Target, Si:dkey-33c12.4 from Percomorphaceae (possibly a single domain): VIQLDEAFVNMGNRLAASGQYEKAVKCFTEAIKFNPKEFKLFGNRSLCFERLQQYESALTDADVALSMEPNWIKGLFRKGKALCGLKRYYEASLIYKEVLRLESTKKTKV

Starting antibody Fv: VH: QVKLVESGGGVVQPGRSLRLSCEASGFTFLLYQMHWVRQAPGKGLEWVAVIILSGHSKYYADSVKGRFTISRDNSKNTVFMQMDSLRAEDTAVYYCHRPVGIGSSSSDYWGQGTLVTVSS VL: DIQMTQSPSTLSASVGDRVTITCRASQSISSDLAWYQQKAGKAPKLLIYKASQLASGVPSRFSGSGSETDFTLTISSLQPDDVATYYCQQYSFFSVTFGQGTKVEIK

The two are predicted to dock like this:
């Protein structure tokens, strides 16, 4: 028996891969109802909103994801892209500076 | 050395407005939700409002909804609260607060508080 | 919003007594619960986070337990310095709501 949240995540991923971003948003929205603390779902929905050029919604979801995991590199890119779409370039520059800081830390872990 | 500094408190008459500010330093401000928490004299802590990272999402306690507006300027590391239609029951010390538990954070932060007194 | 219900509202105990304060959430908050101590005229001080983790510099006589909806703060041997009001706070949701507080006194 497939868990409902897994089914919605799987369907959302397939729809996003085929470019059906509005339908993917609906699937990720349902998945979030079952697992509202899974920050990656907000990242997935943010990507879809960004592709739909709905940058306010993309930013909102990136913010939720980063409120749970502020060091999540993909989430930071989601936020940066949304900010650029909104022409909020100074804030985007602060986000990309944070990415560079975290990438530098990652290099020194070896 | 995370630091939160509130300002803008004072004595005002009922029905008037006041604007609080909180300046933050020591952390990457735009990556953190910020809160206002108040405490009326001799009373408990009451959560008032939160503003999410980029300022787009905001939530309010029912007791202030429609009268208070939280906002932030991420280029100046500052959170604001515009308080309109003030009532005597809004009299409190107002704290700027960054809660514990974001990511794996084990630290919370409070400002020193700013007193708002609403009386005729 | 999540309602946090603390019990008792006030508590009087003798030095050396074991003191227990409870906090119940109106819905599951996993372990996203903090306990604060507040003395008169001061900002709250964090004692416990993640339901059971002792904050830096807090005496070991303080401990926390519980998960989901039911949480407990314990002071194993009450000291005069522990006279204060104690609050629980949930931070599982954006509205980080507080319990109404428990005033602890020495008798």
């Amino acid at each position: 028996v497939i868990q409902l949240d897994e089914a919605f995540v799987n369907m959302g991923n397939r729809l996003a891969a085929s470019g059906q971003y509005e339908k993917a948003v609906k699937c990720f929205t349902e998945a979030i109802k079952f697992n509202p603390k899974e920050f990656k779902l907000f990242g997935n929905r943010s990507l879809c909103f960004e592709r739909l050029q709905q940058y306010e919604s993309a930013l909102t979801d990136a913010d939720v994801a980063l409120s749970m995991e502020p060091n999540w590199i993909k989430g930071l890119f989601r936020k940066g892209k949304a900010l650029c779409g909104l022409k909020r370039y100074y804030e985007a520059s602060l986000i990309y500076k944070e990415v560079l800081r975290l990438e530098s830390t990652k290099k020194t872990k070896v | 050395q995370v630091k939160l500094v509130e300002s803008g408190g004072g004595v005002v008459q009922p029905g008037r407005s006041l604007r609080l500010s909180c300046e933050a330093s020591g952390f990457t401000f735009l990556l953190y939700q910020m809160h206002w928490v108040r405490q009326a004299p001799g009373k408990g802590l009451e959560w008032v409002a939160v503003i999410i990272l980029s300022g787009h999402s905001k939530y309010y306690a029912d007791s202030v909804k429609g009268r208070f507006t939280i906002s932030r300027d991420n280029s100046k590391n500052t959170v604001f609260m515009q308080m309109d239609s003030l009532r005597a029951e809004d009299t409190a010390v107002y704290y700027c607060h960054r809660p514990v538990g974001i990511g794996s954070s084990s630290s919370d932060y409070w400002g020193q508080g700013t007193l708002v007194t609403v009386s005729s | 919003d999540i309602q946090m219900t603390q019990s008792p509202s006030t508590l009087s105990a003798s030095v050396g007594d074991r003191v227990t304060i409870t906090c119940r959430a109106s819905q599951s908050i996993s372990s996203d619960l903090a306990w604060y101590q507040q003395k008169a005229g001061k900002a709250p001080k964090l004692l416990i986070y993640k339901a059971s983790q002792l904050a830096s510099g807090v005496p070991s006589r303080f401990s926390g337990s519980g998960s989901e909806t039911d949480f407990t703060l314990t002071i194993s041997s009450l000291q005069p310095d522990d006279v204060a009001t104690y609050y629980c706070q949930q931070y599982s949701f954006f509205s980080v709501t507080f319990g109404q507080g428990t005033k602890v006194e020495i008798k």

The site was mostly helical, covering target residues Leu59 to Met68, Leu76, Lys79 and Tyr90 to Arg101, with loop residues including Lys37, Pro70 and Arg88. Binder residues are marked VH or VL and numbered sequentially along each chain; unmarked residues are the target's. All structures and binding outcomes were computed, and none was tested experimentally. The starting Fv was the first reference.

Round 1. When VH Leu30Ile + VH Leu53Gln + VL Ser92Asn was introduced, the predicted complex was far weaker. In the reference, VH Leu30 (CDR-H1) lay against Glu91, Leu94 and Ile95, VH Leu53 (CDR-H2) against Asp63, Leu66 and Ser67, and the VL Ser92 backbone (CDR-L3) hydrogen-bonded to Lys37. The variant had no reliable pose, leaving the cause open.

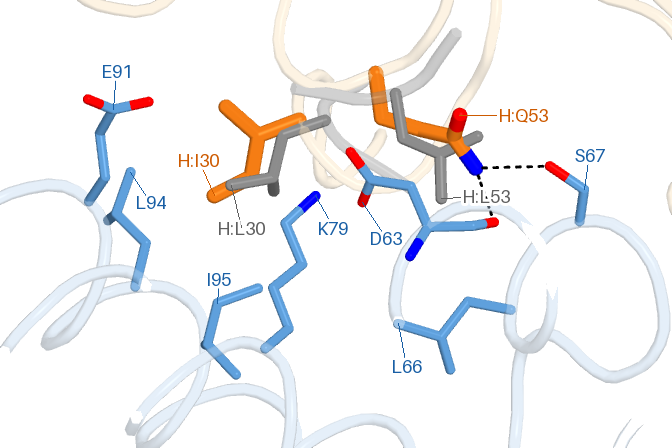
VH Leu30Ile and VH Leu53Gln near Ile95 and Asp63, with old side chains gray, new ones orange and target residues blue. Here and below, any dashes link polar atoms that lie close in one sampled model; only those that persist from model to model count as bonds in the text.

Round 2. VH Leu30Ile + VH Leu53Gln + VH Ile102Leu appeared neutral for predicted binding. VH Ile30 kept the backbone hydrogen bond to Lys79, the VH Gln53 amide added hydrogen bonds to Ser67 and the Asp63 backbone, and VH 102 (CDR-H3) moved from Pro70 to Met68. Tolerance of the first two mutations here cast suspicion on VL Ser92Asn in round 1. The reference stayed.

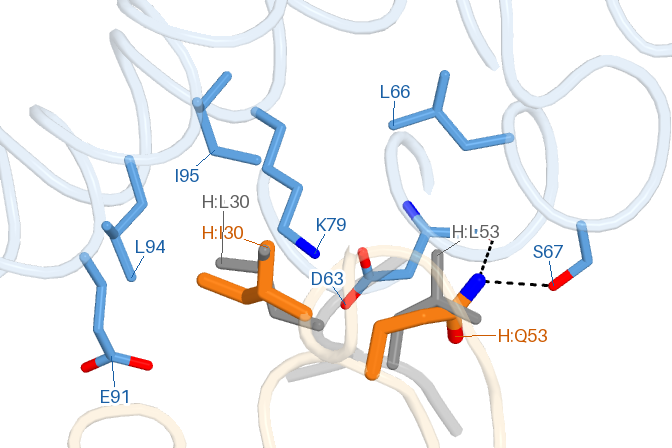
VH Leu30Ile and VH Leu53Gln with Asp63, Ser67, Lys79 and Ile95.

Round 3. VH Leu53Gln + VL Ser31Asp strongly destabilized the modelled complex, and no dependable pose emerged. Since VH Gln53 had just been tolerated, the new negative charge in CDR-L1 was the likelier cause. VL Ser31 had made no steady target contact, however, so the contacts offered no explanation.

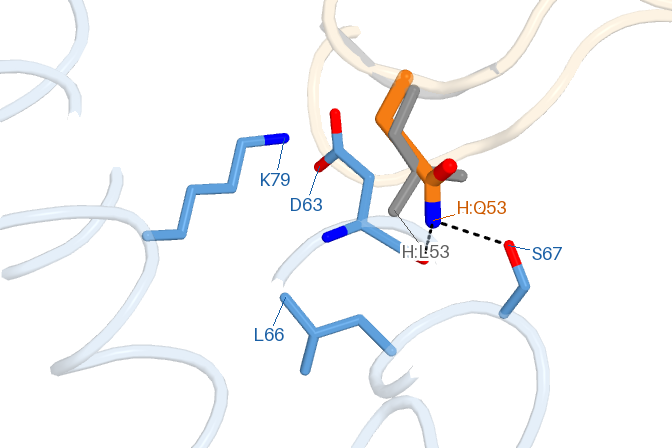
VH Leu53Gln beside Asp63, Leu66 and Ser67.

Round 4. VH Leu53Glu + VH Ser54Ile + VL Phe93Ser, placed in the reference, shifted predicted binding very unfavorably, leaving no settled pose. VH Ser54 had touched Leu59 and hydrogen-bonded to Asp63, Lys79 and Arg88, whereas VL Phe93 only grazed Lys37. Losing the VH Ser54 hydroxyl and placing a carboxylate near Asp63 were both plausible costs.

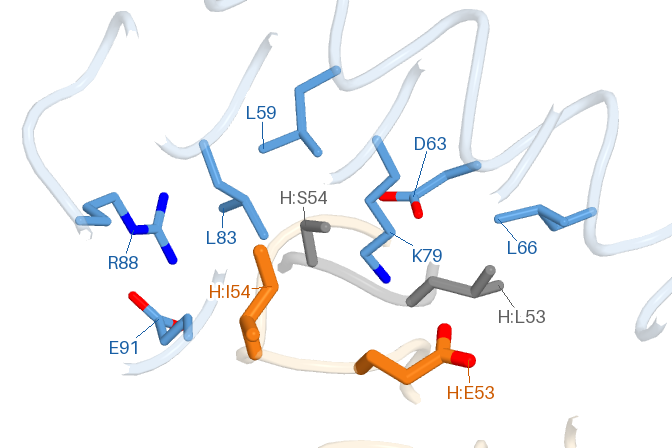
VH Ser54Ile and VH Leu53Glu near Leu59, Asp63, Lys79 and Arg88.

Round 5. With VH Thr28Val, affinity was expected to hold roughly steady. Both side chains, similar in shape, merely brushed Glu98, suggesting that the hydroxyl contributed little in this pose. Nearby VH Leu31 lost its Glu98 contact. The mutation was not kept.

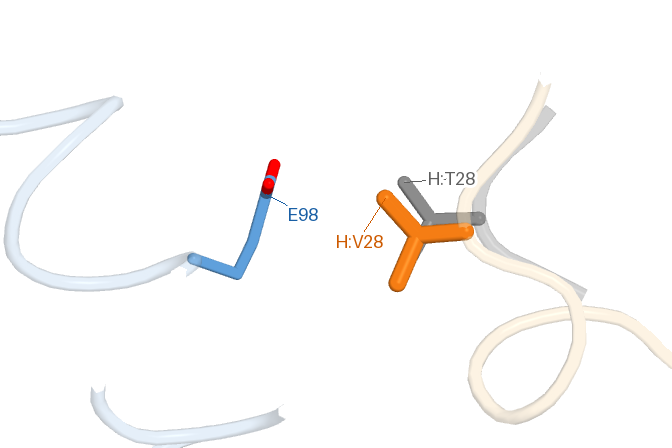
VH Thr28Val next to Glu98.

Round 6. When VH Leu53Gln + VH His56Thr was introduced, the predicted complex was tighter, and this became the reference. VH Gln53 again bonded to Ser67 and the Asp63 backbone. VH His56 had simply rested on Thr60, while threonine hydrogen-bonded to it and touched Leu59. Elsewhere, VH Gln33 bonded to Ser67, VH Ile52 reached Thr60 and VL Asp32 formed a salt bridge with Lys37, though VH Leu31 left Leu76. The pair probably suited the polar groups along this helix better.

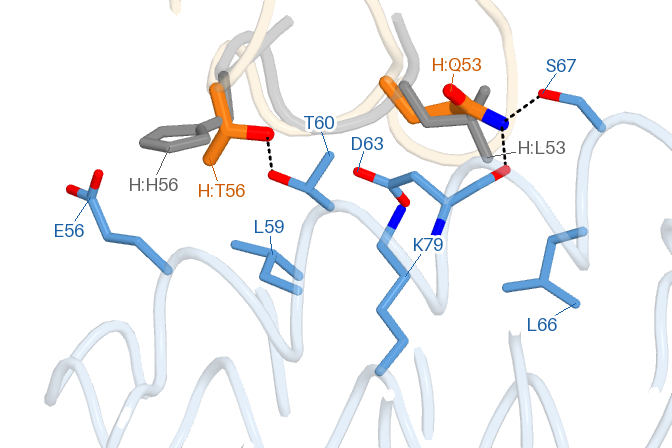
VH Leu53Gln and VH His56Thr with Leu59, Thr60, Asp63 and Ser67.

Round 7. VH Ile52Leu + VH Ser54Thr appeared to compromise predicted binding severely, with no trustworthy pose. VH Ile52 had lain against Thr60. Threonine preserves the hydroxyl at VH 54, so its extra methyl may have crowded the hydrogen bonds to Asp63 and Lys79, although the leucine could also have been responsible.

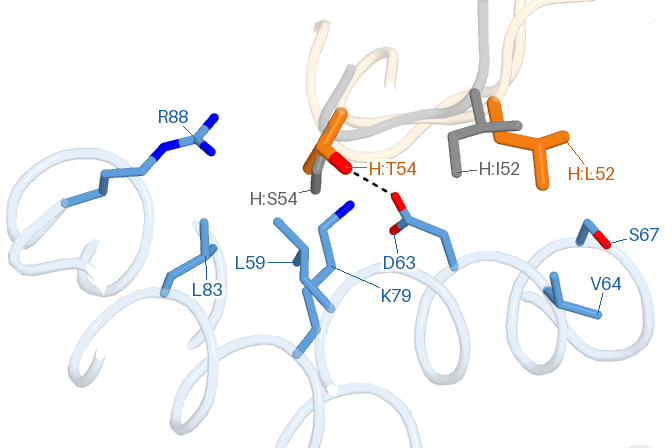
VH Ser54Thr and VH Ile52Leu near Asp63, Val64 and Lys79.

Round 8. VH Gln53His greatly destabilized the modelled complex. Histidine still touched Asp63 and Ser67 but made neither of glutamine's hydrogen bonds. The VH Gln33–Ser67, VH Ile52–Thr60 and VL Phe94–Val64 contacts also vanished, and new ones from VH Thr28 to Glu98 and VH Leu31 to Leu76 did not compensate. The rigid ring probably fitted this helix less well than a flexible amide.

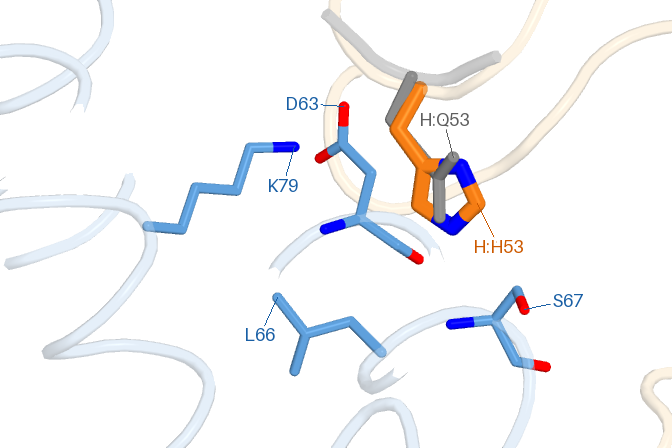
VH Gln53His against Asp63 and Ser67.

Round 9. VH Leu30Ile, placed alone in the reference, shifted predicted binding favorably and was carried forward. Isoleucine retained the backbone bond to Lys79 and the packing against Leu94 and Ile95, but dropped Glu91. Its branched shape may have suited this hydrophobic patch, though the contacts alone did not explain the gain.

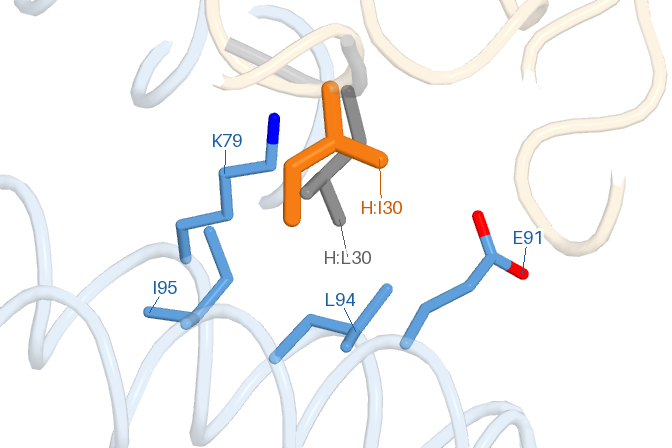
VH Leu30Ile with Lys79, Glu91, Leu94 and Ile95.

Round 10. With VH Gly103Ala + VL Phe94Ile, affinity was expected to fall, and the pair was dropped. VH Gly103 had skimmed Met68, and alanine added only a glancing contact with Glu69. VL Phe94 had packed against Val64, while the smaller isoleucine found no steady partner. That lost packing was a plausible cause, as was reduced CDR-H3 flexibility.

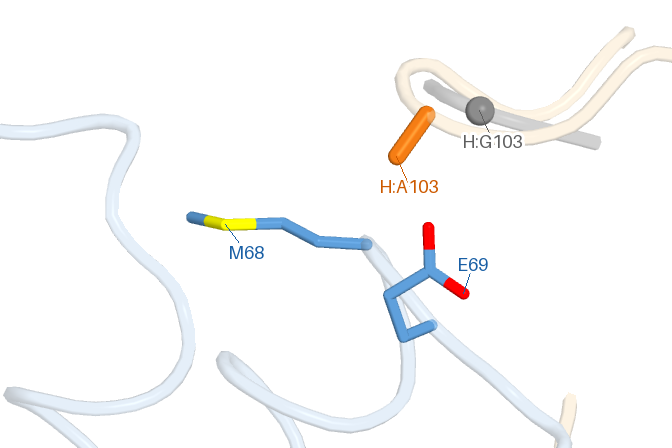
VH Gly103Ala near Met68 and Glu69.

Round 11. When VH Ser54Lys + VL Ser92Arg was introduced, the predicted complex was far weaker and had no reliable pose. Both serines had been hydrogen-bonded to basic residues, VH Ser54 to Lys79 and Arg88, and VL Ser92 to Lys37. Long, positive replacements could have brought both crowding and repulsion.

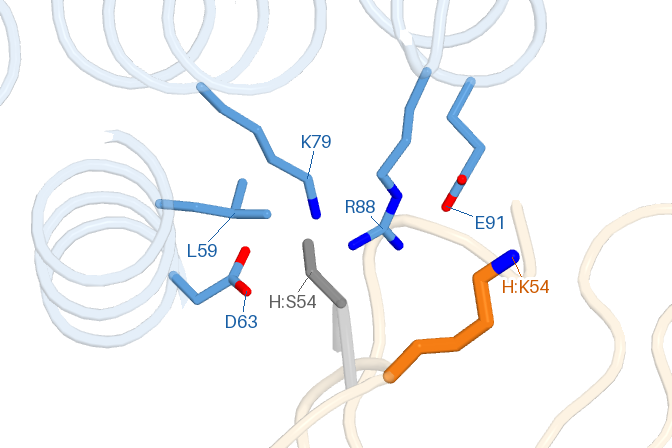
VH Ser54Lys overlaid on the earlier design's pose, near Asp63, Lys79 and Arg88.

Round 12. VH Ile52Trp + VH Ser57His + VL Ala55Gln appeared to boost predicted binding and became the reference. VH 52 moved from Thr60 to Val64, a nonpolar partner for the indole, while VH His57 packed against Thr60, which serine had hardly reached. VL 55 (CDR-L2) had no steady contact before or after. VH Ile30 traded Leu94 for packing on Lys79 and Glu91, and the VH Gln33–Ser67 bond and the backbone bond between VH Ser54 and Asp63 were lost. Fuller coverage of the helix may have helped, but no mutation was isolated.

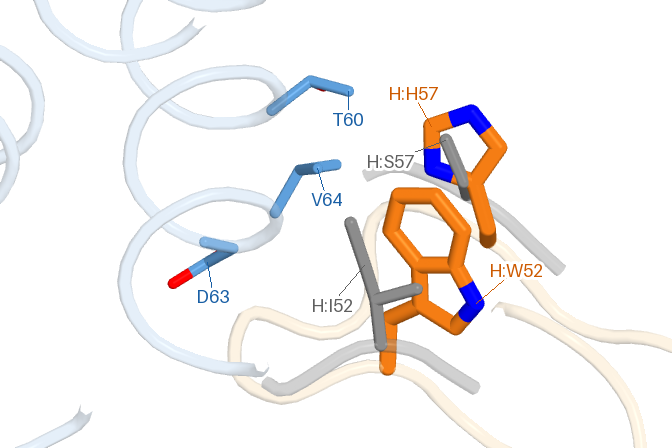
VH Ile52Trp and VH Ser57His with Thr60, Asp63 and Val64.

Round 13. VH Leu31His + VH His57Asn + VH Ile102Glu sharply destabilized the modelled complex, and no pose could be trusted. VH Leu31 had lain on Leu76 and Glu98, and VH His57 on Thr60, while VH Ile102 only skirted Lys37 and Ser67. The more polar replacements may have given up useful packing.

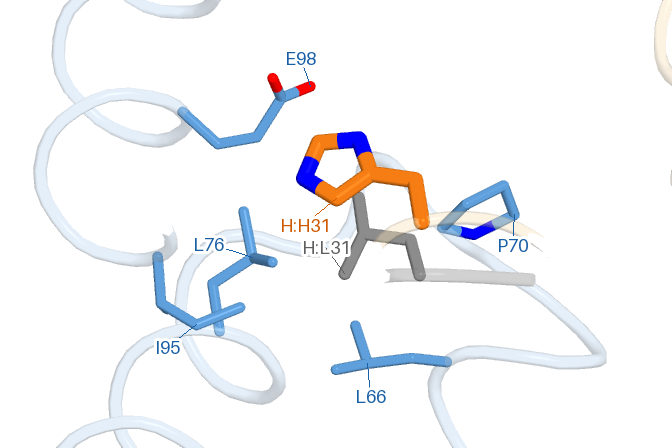
VH Leu31His overlaid on the earlier design's pose, near Leu76, Ile95 and Glu98.

Round 14. VH Leu31Lys + VH Gly103Trp shifted predicted binding unfavorably and was not kept. Lysine retained the Leu76 contact, formed a salt bridge with Glu98 and hydrogen-bonded to Asn71 and the Pro70 backbone, but sat near the like charge of Arg101. Tryptophan reached Phe39 and Met68, VH Tyr32 met Pro70 and VH Gln33 regained Ser67, while VL Phe94 lost Val64. Repulsion and lost packing may have outweighed the added contacts.

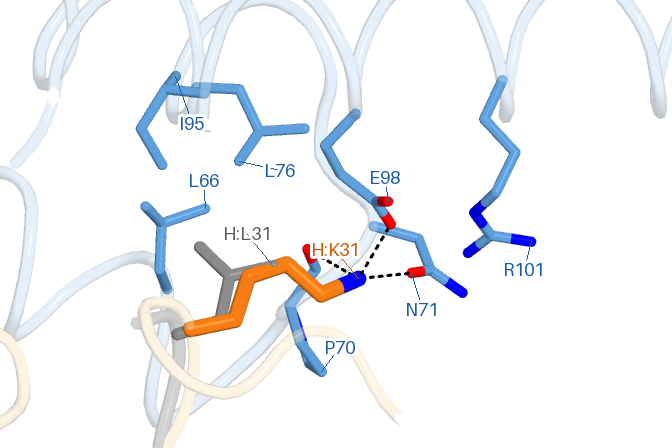
VH Leu31Lys among Pro70, Asn71, Leu76, Glu98 and Arg101.

Round 15. With VH Thr28Asp + VH Ser54Ala + VL Phe93Tyr, affinity was expected to fall steeply, and no credible pose remained. VH Thr28 had by now hydrogen-bonded to Glu98, which aspartate would probably repel. Alanine removed the VH Ser54 hydroxyl that bonded to Asp63 and Lys79. VL Phe93 had been peripheral, making the VH mutations the likelier causes.

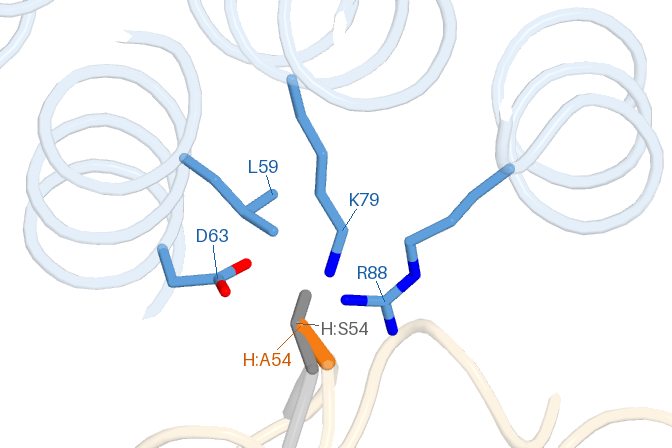
VH Ser54Ala overlaid on the earlier design's pose, with Leu59, Asp63, Lys79 and Arg88.

The round 12 design was the best overall, with a confidently modelled interface and far better predicted binding than the start. It carried VH Leu30Ile + VH Ile52Trp + VH Leu53Gln + VH His56Thr + VH Ser57His + VL Ala55Gln.

Final Fv: VH: QVKLVESGGGVVQPGRSLRLSCEASGFTFILYQMHWVRQAPGKGLEWVAVIWQSGTHKYYADSVKGRFTISRDNSKNTVFMQMDSLRAEDTAVYYCHRPVGIGSSSSDYWGQGTLVTVSS VL: DIQMTQSPSTLSASVGDRVTITCRASQSISSDLAWYQQKAGKAPKLLIYKASQLQSGVPSRFSGSGSETDFTLTISSLQPDDVATYYCQQYSFFSVTFGQGTKVEIK

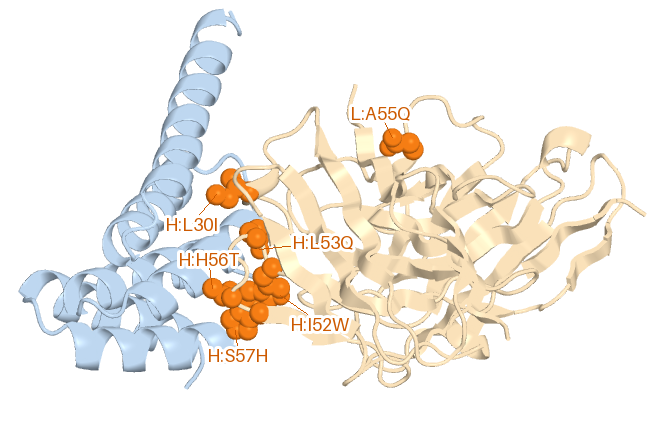
The whole final complex, with the target pale blue, the binder pale orange and side chains differing from the start as orange spheres.

The predictions favored an interface centered on CDR-H2, with a flexible, neutral amide at VH 53 for Asp63 and Ser67, and serine at VH 54 among Asp63, Lys79 and Arg88. Every variant replacing that serine fared far worse, though each carried other mutations. VH Thr56 and the aromatic pair VH Trp52 and VH His57 arrived in favorable combinations, the rings covering Val64 and Thr60.

In CDR-H1, the models preferred aliphatic side chains: VH Ile30 by Ile95 and VH Leu31 by Leu76. Support came from VH Thr28 at Glu98, framework VH Asn74 and VH Ser75 at Glu91 and Tyr90, VL Asp32 at Lys37 and VL Phe94 at Val64. The predictions disfavored histidine at VH 53. Less certainly, because the mutations came in groups, they argued against enlarging VH Gly103 or VL Ser92, losing the packing on Val64, and placing like charges beside Asp63, Glu98, Lys37, Lys79 or Arg101.